Scientist: The target is a META domain-containing protein from Aestuariicella.

Target sequence: MARQIIPTTCLLALVLGGGCTMKDDAQSAQTLSGVWHVDYIEGRGVIDNSPAHYQFHADNQLSGHATCNQFSGAYSVEQGEITIGELATTRKMCPPALMEQEQRLLEALKRVKRWKTDNGLMYLFDANGAELFRGGPWNK

Starting nanobody: QVQLQESGGGLVQAGGSLRLSCAASGSVISKGDTTWYRQAPGKQREWVATMSDDGQTLYASSVEGRFTLSRDNAKNTVYLQMNSLKPEDTAVYYCNLFIGRDMYWGQGTQVTVSS

Structure prediction before any mutation:
Amino acid sequence: MARQIIPTTCLLALVLGGGCTMKDDAQSAQTLSGVWHVDYIEGRGVIDNSPAHYQFHADNQLSGHATCNQFSGAYSVEQGEITIGELATTRKMCPPALMEQEQRLLEALKRVKRWKTDNGLMYLFDANGAELFRGGPWNK
Amino acid sequence: QVQLQESGGGLVQAGGSLRLSCAASGSVISKGDTTWYRQAPGKQREWVATMSDDGQTLYASSVEGRFTLSRDNAKNTVYLQMNSLKPEDTAVYYCNLFIGRDMYWGQGTQVTVSS
Repeated sequence: MARQIIPTTCLLALVLGGGCTMKDDAQSAQTLSGVWHVDYIEGRGVIDNSPAHYQFHADNQLSGHATCNQFSGAYSVEQGEITIGELATTRKMCPPALMEQEQRLLEALKRVKRWKTDNGLMYLFDANGAELFRGGPWNK
Repeated sequence: QVQLQESGGGLVQAGGSLRLSCAASGSVISKGDTTWYRQAPGKQREWVATMSDDGQTLYASSVEGRFTLSRDNAKNTVYLQMNSLKPEDTAVYYCNLFIGRDMYWGQGTQVTVSS
């Protein structure tokens, strides 16, 4: 079956609002949805064939793969700011390089406060605006 | 080319049980992480449970204690045993296999729990 998406034109009259379009929609919680690769952690590229990824679910649940282990936890969003709660993980042991990347990933994840999507990439930032994560969509 | 096929869904009364199966083509089920997701009408897909390649399991809080993952490597299949089913468990259940950087999905199987 072919799905037809009817393009929704912005019908808000430019005249009534002083002619400005609202751009804040691009930063709504909806832009968090999807499964995102972790390609960089604090500016360092991930190991070859890294399985690391995460997903923010609509029921305030975060889950993903931290390189060796799976993780899950709660999150909330208030006024464009993410707060990530305690993370539960599996306890598999992997070679040191994977465990080192996993530790960096989980430590950085706890500091995430803001996000941005740009040119199809997800960026996650700490409270000071420093980049913690960068990556593209998973199997798009 | 990995293909996944879910089975075992159906209609069941509240308090009943079902066992879902996720069978993979080829001998790949133990090489990756297997995750069950579910999606109720009009809702976003939500995570249910994951089995890592070494057999460790993690469950969403809404299903922990009621749902159990298991795996039969000889049959290349992961199972989701669902006990004490509730109407809110009604959804299409999807199996996902994650190997390296590749993610594979099944077609889904309907679970309907009547009150």

The structures and binding effects discussed here all come from computation, not measurement.

What does S52→P do in the nanobody's CDR2, numbering sequentially along each chain?

Colleague: Predicted affinity falls, and no reliable binding pose emerges. The serine only grazes target K92, so there is little direct contact to lose. Proline restricts the backbone and removes its amide hydrogen, which may distort the loop.

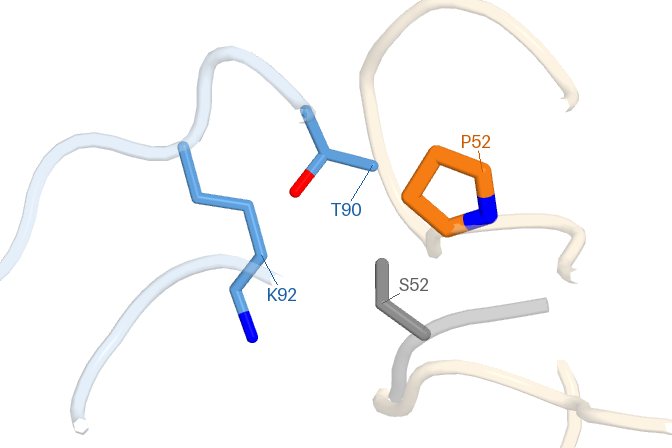
S52→P near target T90 and K92, with the old side chain gray, the new one orange and target residues blue. Only one of the repeated predictions is pictured each time, with dashes for its possible hydrogen bonds; the text follows the consensus of the predictions, so the two can differ.

Scientist: What about L58→A, also in CDR2?

Colleague: It lowers predicted affinity and leaves the pose uncertain. The leucine rests against target Q70, F71 and T90. Alanine's lone methyl group probably cannot cover that surface.

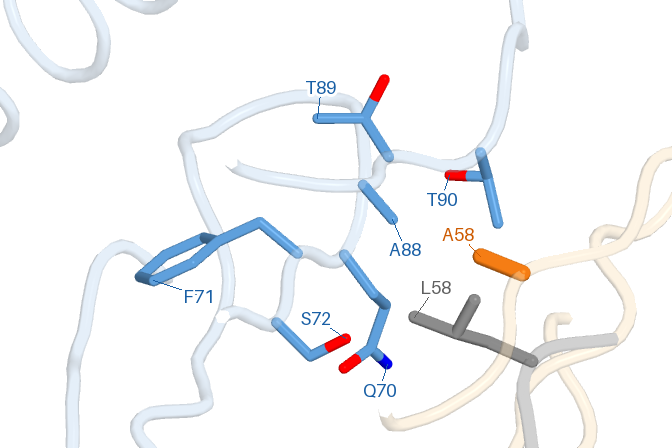
L58→A beside target Q70, F71 and T90.

Scientist: And D53→S, in the same loop?

Colleague: Predicted affinity rises, so this becomes the working design. The aspartate forms a salt bridge with target K92, which serine merely brushes, but the nanobody's D33 now pairs with that lysine instead. In the framework, Q44 and R45 gain hydrogen bonds to target G34 and Q55, and W47 reaches target S63, while a few other contacts disappear. Removing one of several acids around K92 may let the nanobody settle into a more favorable position.

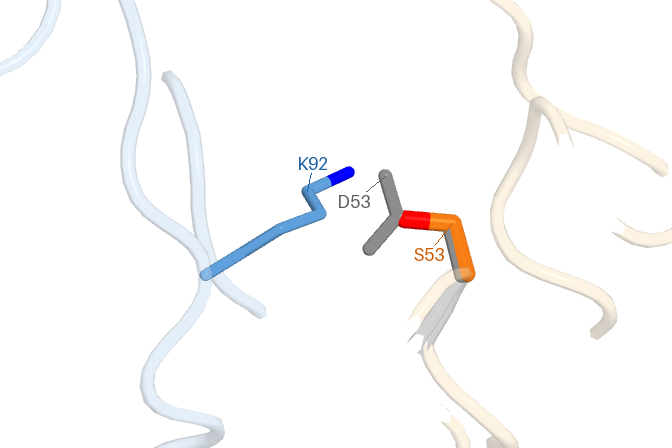
D53→S near target K92, with the old binder laid onto the new pose.

Scientist: How does R101→K fare in CDR3?

Colleague: The prediction is for lower affinity. Both side chains lie against target N49, but lysine lacks arginine's hydrogen bond to the backbone of target D48. The framework bond to target G34 also goes. Since the charge is unchanged, arginine's reach and broader hydrogen-bonding group may make the difference.

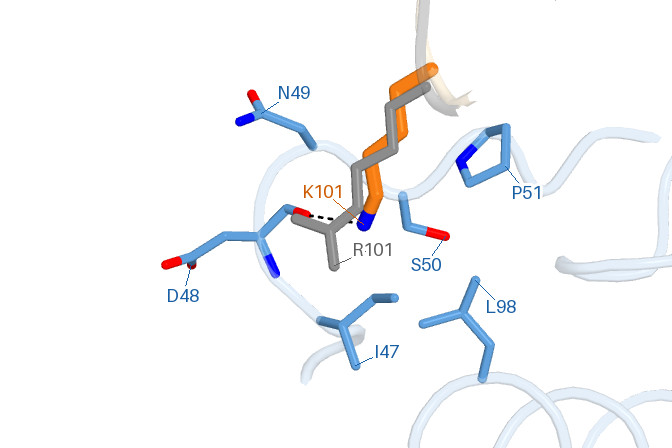
R101→K beside target D48, N49 and P51.

Scientist: Suppose Q56→E and L58→I go into CDR2 together.

Colleague: Predicted affinity drops, with no dependable pose. In the working design, Q56 lies along target T90 and R91 and hydrogen-bonds to the R91 backbone. L58 covers target Q70, F71 and A88 through T90. Glutamate cannot donate a hydrogen bond as glutamine can, and isoleucine branches closer to the backbone than leucine. Either change could be responsible.

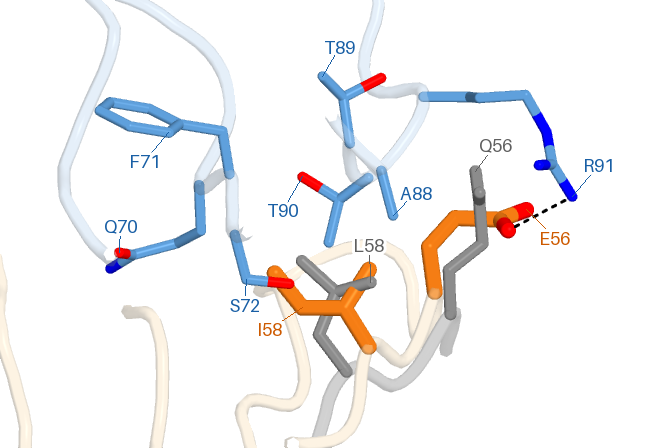
Q56→E and L58→I beside target Q70, F71, T90 and R91.

Scientist: What happens with D33→M in CDR1?

Colleague: Predicted affinity falls sharply, and the nanobody has no convincing placement. Methionine is uncharged and cannot keep the salt bridge to target K92, which suggests that this charge pair helps anchor the complex.

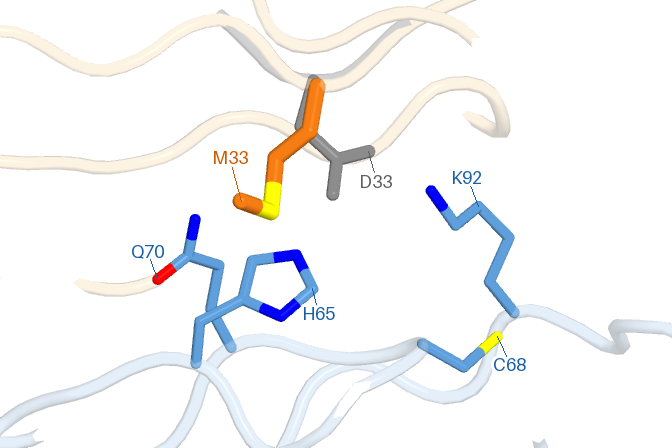
D33→M near target H65, Q70 and K92, with the variant laid onto the earlier pose.

Scientist: And L58→V in CDR2 with F98→I in CDR3?

Colleague: That pair brings a large fall in predicted affinity and no trustworthy pose. Valine has less reach across the target surface from Q70 to T90, while isoleucine replaces a ring that sits against target P51 and H65. Both new residues branch next to the backbone and may fit poorly, but their effects cannot be separated.

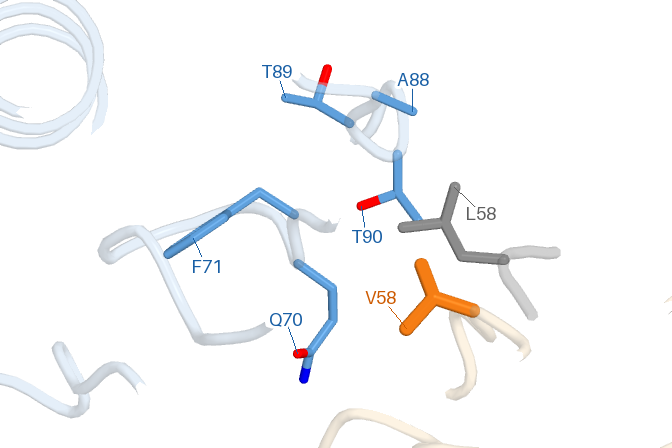
L58→V beside target Q70, F71 and A88 through T90.

Scientist: What does F98→L do on its own?

Colleague: Predicted affinity rises substantially, and the working design now carries F98→L along with D53→S. Leucine touches the same target residues, P51 and H65, so the visible gains lie elsewhere. Framework Y37 hydrogen-bonds to target H53, and W47 gains a backbone bond to target Q55 and contact with target Q70. Framework E46 also no longer sits near the like-charged target D59, although R101 loses some packing against target N49. A smaller, nonaromatic side chain may let the two surfaces seat more closely.

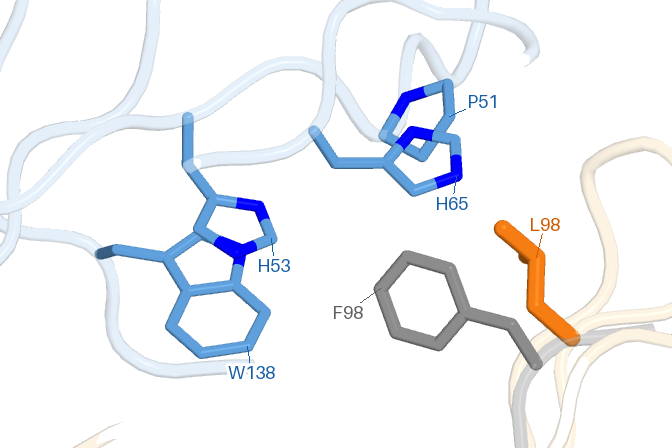
F98→L beside target P51, H53, H65 and W138.

Scientist: How about T50→L in CDR2 together with R101→G?

Colleague: There is a steep fall in predicted affinity. Leucine still touches target Q70 but cannot make threonine's hydrogen bond to it. Glycine gives up the arginine's contacts with target I47, D48 and N49, making a backbone bond to target K140 instead. Framework Y37 loses target H53 and W138, and E46 returns near target D59. The nanobody seems to shift, and either mutation could drive that.

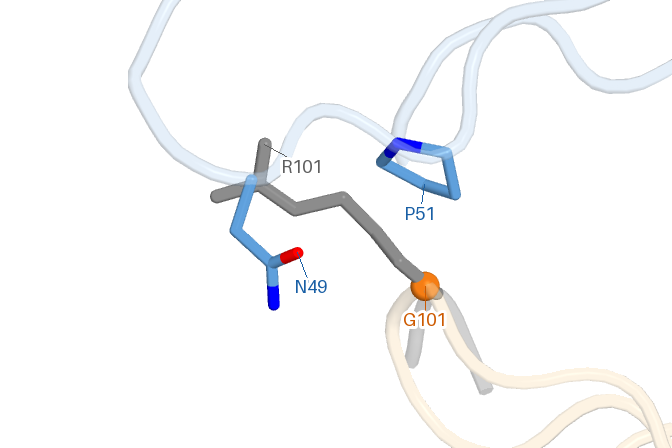
R101→G near target N49 and P51, with the old binder laid onto the new pose.

Scientist: What if the nanobody gets L98→G?

Colleague: Affinity is predicted to fall a long way. The packing against target P51 and H65 vanishes, leaving only a faint contact with target K92. The nanobody's W47 and T50 also lose their hydrogen bonds to target Q55 and Q70. Glycine probably leaves a gap and loosens CDR3, so smaller helps only up to a point.

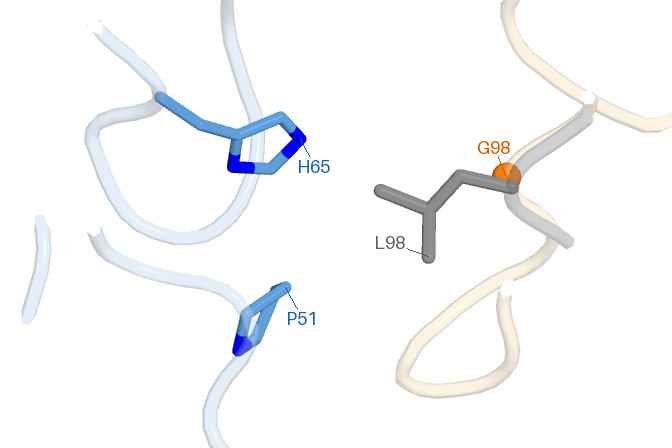
L98→G beside target P51 and H65.

Scientist: And D54→S in CDR2?

Colleague: Predicted affinity goes down. The aspartate only skims target K92, and serine makes no consistent contact, while the nanobody's R101 regains packing against target N49. Those contacts do not explain the loss well. The acid may attract the lysine from a distance or help shape the loop.

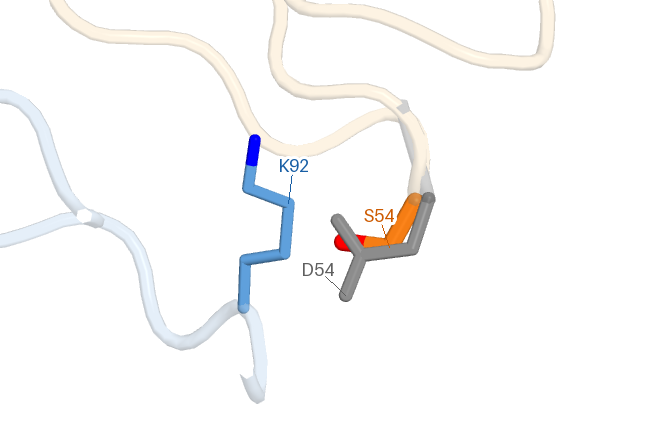
D54→S near target K92.

Scientist: What does Y59→F do, further along CDR2?

Colleague: Predicted affinity is essentially unchanged, and the working design keeps tyrosine. Either ring makes only glancing contact with target Q61, so the hydroxyl appears to contribute little.

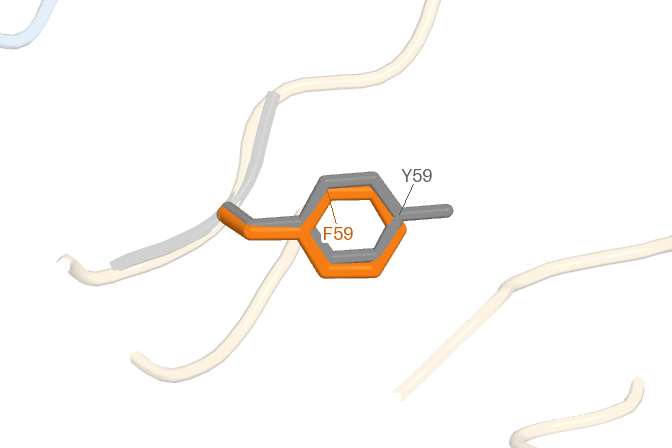
Y59→F, with no target residue close enough to be drawn.

Scientist: What about D33→E combined with Y59→G?

Colleague: Together they lower predicted affinity greatly. Glutamate keeps the salt bridge to target K92 and adds a hydrogen bond and packing with target H65, while glycine makes no lasting contact. However, framework Y37 loses target H53 and W138, and W47 loses its bond to target Q55. The longer acid might displace the nanobody, or glycine might weaken the support for CDR2. Keeping the salt bridge is evidently not enough.

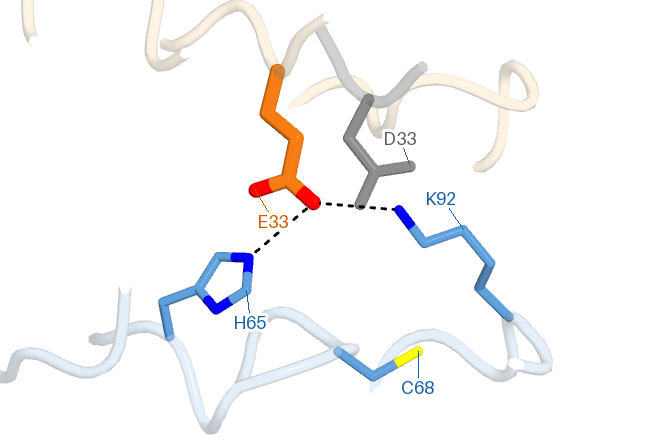
D33→E beside target H65, C68 and K92.

Scientist: How do S52→T and R101→L fare together?

Colleague: Predicted affinity rises, and both join the working design. Threonine rests on target T90, as serine does at this stage. Leucine trades the arginine's hydrogen bonds for packing across target I47, N49, P51 and the target's own L98. Hydrogen bonds to target Q55, Q70 and D59 are lost elsewhere. Covering that largely nonpolar patch plausibly outweighs these losses, although neither mutation appears alone, so the credit belongs to the pair.

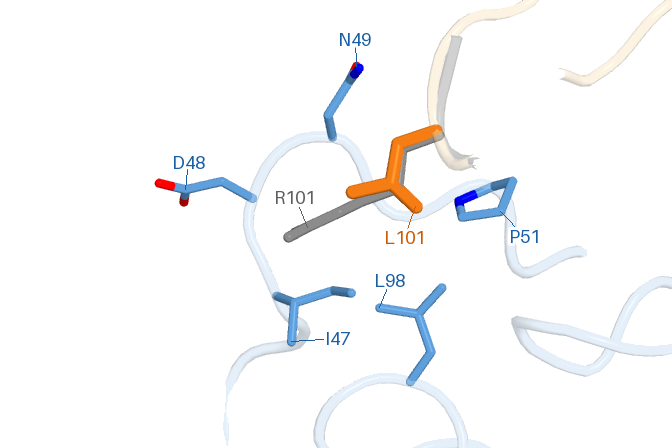
R101→L beside target I47, N49, P51 and L98.

Scientist: And Q56→R in CDR2 with M103→V in CDR3?

Colleague: Predicted affinity plunges, and the pose becomes unreliable. Arginine puts a positive charge near target R91 and K92, where glutamine makes its bond to the target backbone. Valine may be too short to reach target W138 as methionine does. Repulsion, lost packing or both could account for the result.

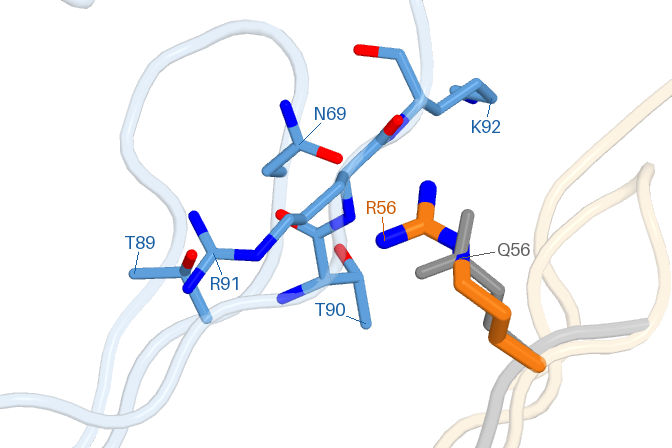
Q56→R near target T90, R91 and K92, with the variant laid onto the earlier pose.

Scientist: What happens with T52→Q?

Colleague: It causes a large drop in predicted affinity, with no well-defined pose. Threonine fits against target T90, and the longer glutamine may crowd that spot. Taken with the proline result, this suggests a need for a small residue that leaves the loop's shape intact.

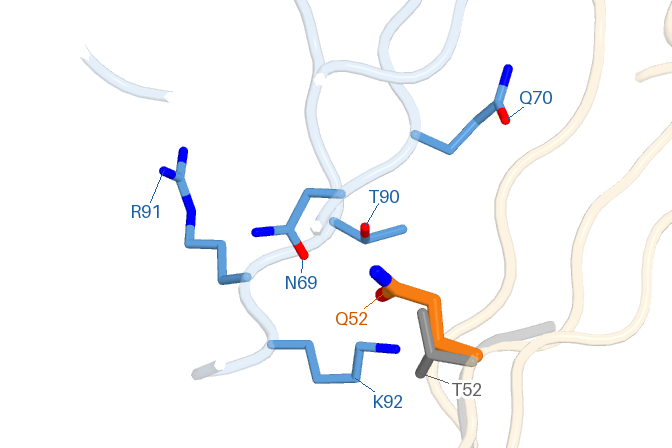
T52→Q near target Q70, T90 and K92, with the variant laid onto the earlier pose.

Scientist: How does D33→N fare?

Colleague: Predicted affinity falls heavily, again without a credible pose. Asparagine is close to aspartate in size and shape but cannot form the salt bridge to target K92. Together with the methionine result, that points to the negative charge as important here.

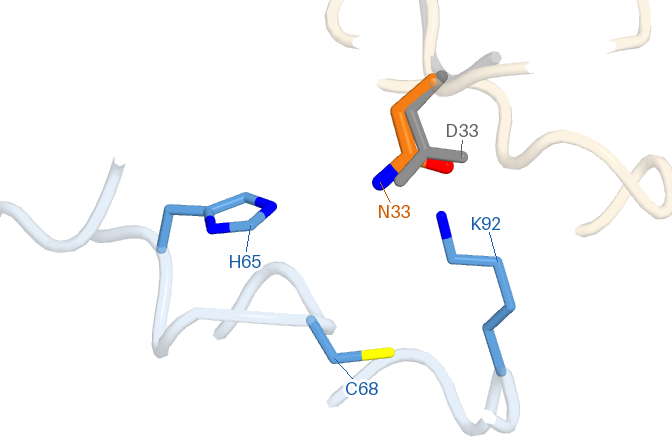
D33→N near target H65, C68 and K92, with the variant laid onto the earlier pose.

Scientist: And L98→Y in the nanobody?

Colleague: Predicted affinity falls. Tyrosine still lies against target P51 and H65, but the nanobody's R45 loses its packing on target W138, and L101 loses target I47. As with phenylalanine, the ring may be bulky enough to hold neighboring contacts apart.

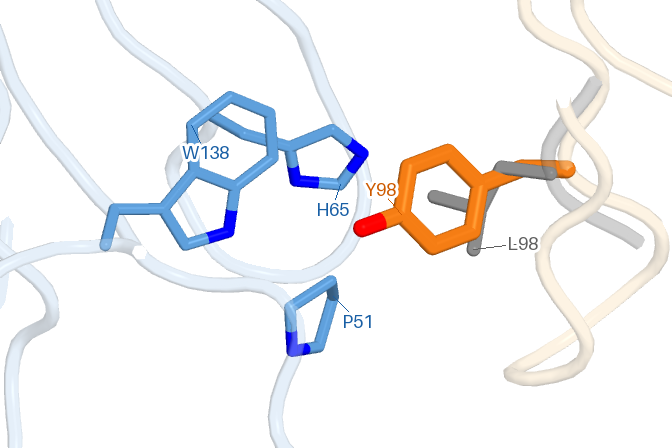
L98→Y beside target P51, H65 and W138.

Scientist: Which design comes out best overall?

Colleague: The one carrying S52→T, D53→S, F98→L and R101→L. Its predicted affinity is far above that of the starting nanobody, and its interface is modelled with confidence.

Final sequence: QVQLQESGGGLVQAGGSLRLSCAASGSVISKGDTTWYRQAPGKQREWVATMTSDGQTLYASSVEGRFTLSRDNAKNTVYLQMNSLKPEDTAVYYCNLLIGLDMYWGQGTQVTVSS

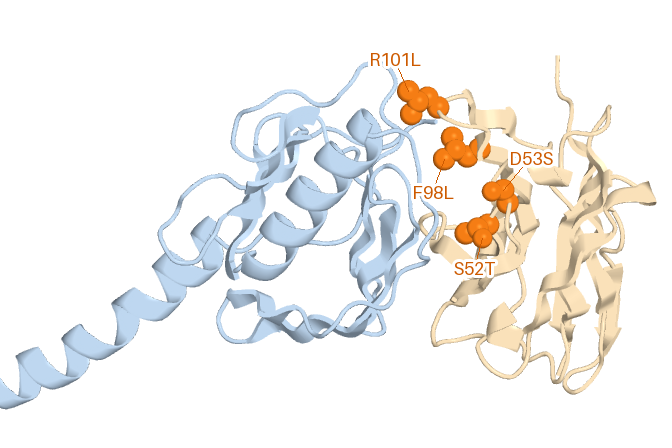
The final complex, with the target pale blue, the nanobody pale orange and the side chains that differ from the start as orange spheres.

Scientist: So what does this target want from a binder?

Colleague: The predictions favor aspartate at nanobody position 33, paired with target K92. In CDR2 they favor serine over aspartate at 53, but aspartate over serine at 54. Position 52 suits a small serine or threonine against target T90, and 58 suits leucine spanning target Q70, F71 and A88 through T90. T50 meets target Q70 and Q56 bonds to the target R91 backbone, though both are changed only in paired mutations.

In CDR3, the predictions favor leucine at 98, a medium-sized nonpolar side chain against target P51 and H65. Leucine at 101, introduced alongside T52, covers the target's I47, N49, P51 and L98. The framework also supplies much of the modelled interface: Y37, R45 and W105 join CDR3's M103 around target W138, W47 lies on target S63, Q70 and S72, and Q44 and S61 bond to target G34 and Q61.

The predictions argue against a neutral residue at 33, proline or glutamine at 52, alanine at 58, lysine in place of arginine at 101, and either glycine or an aromatic ring at 98.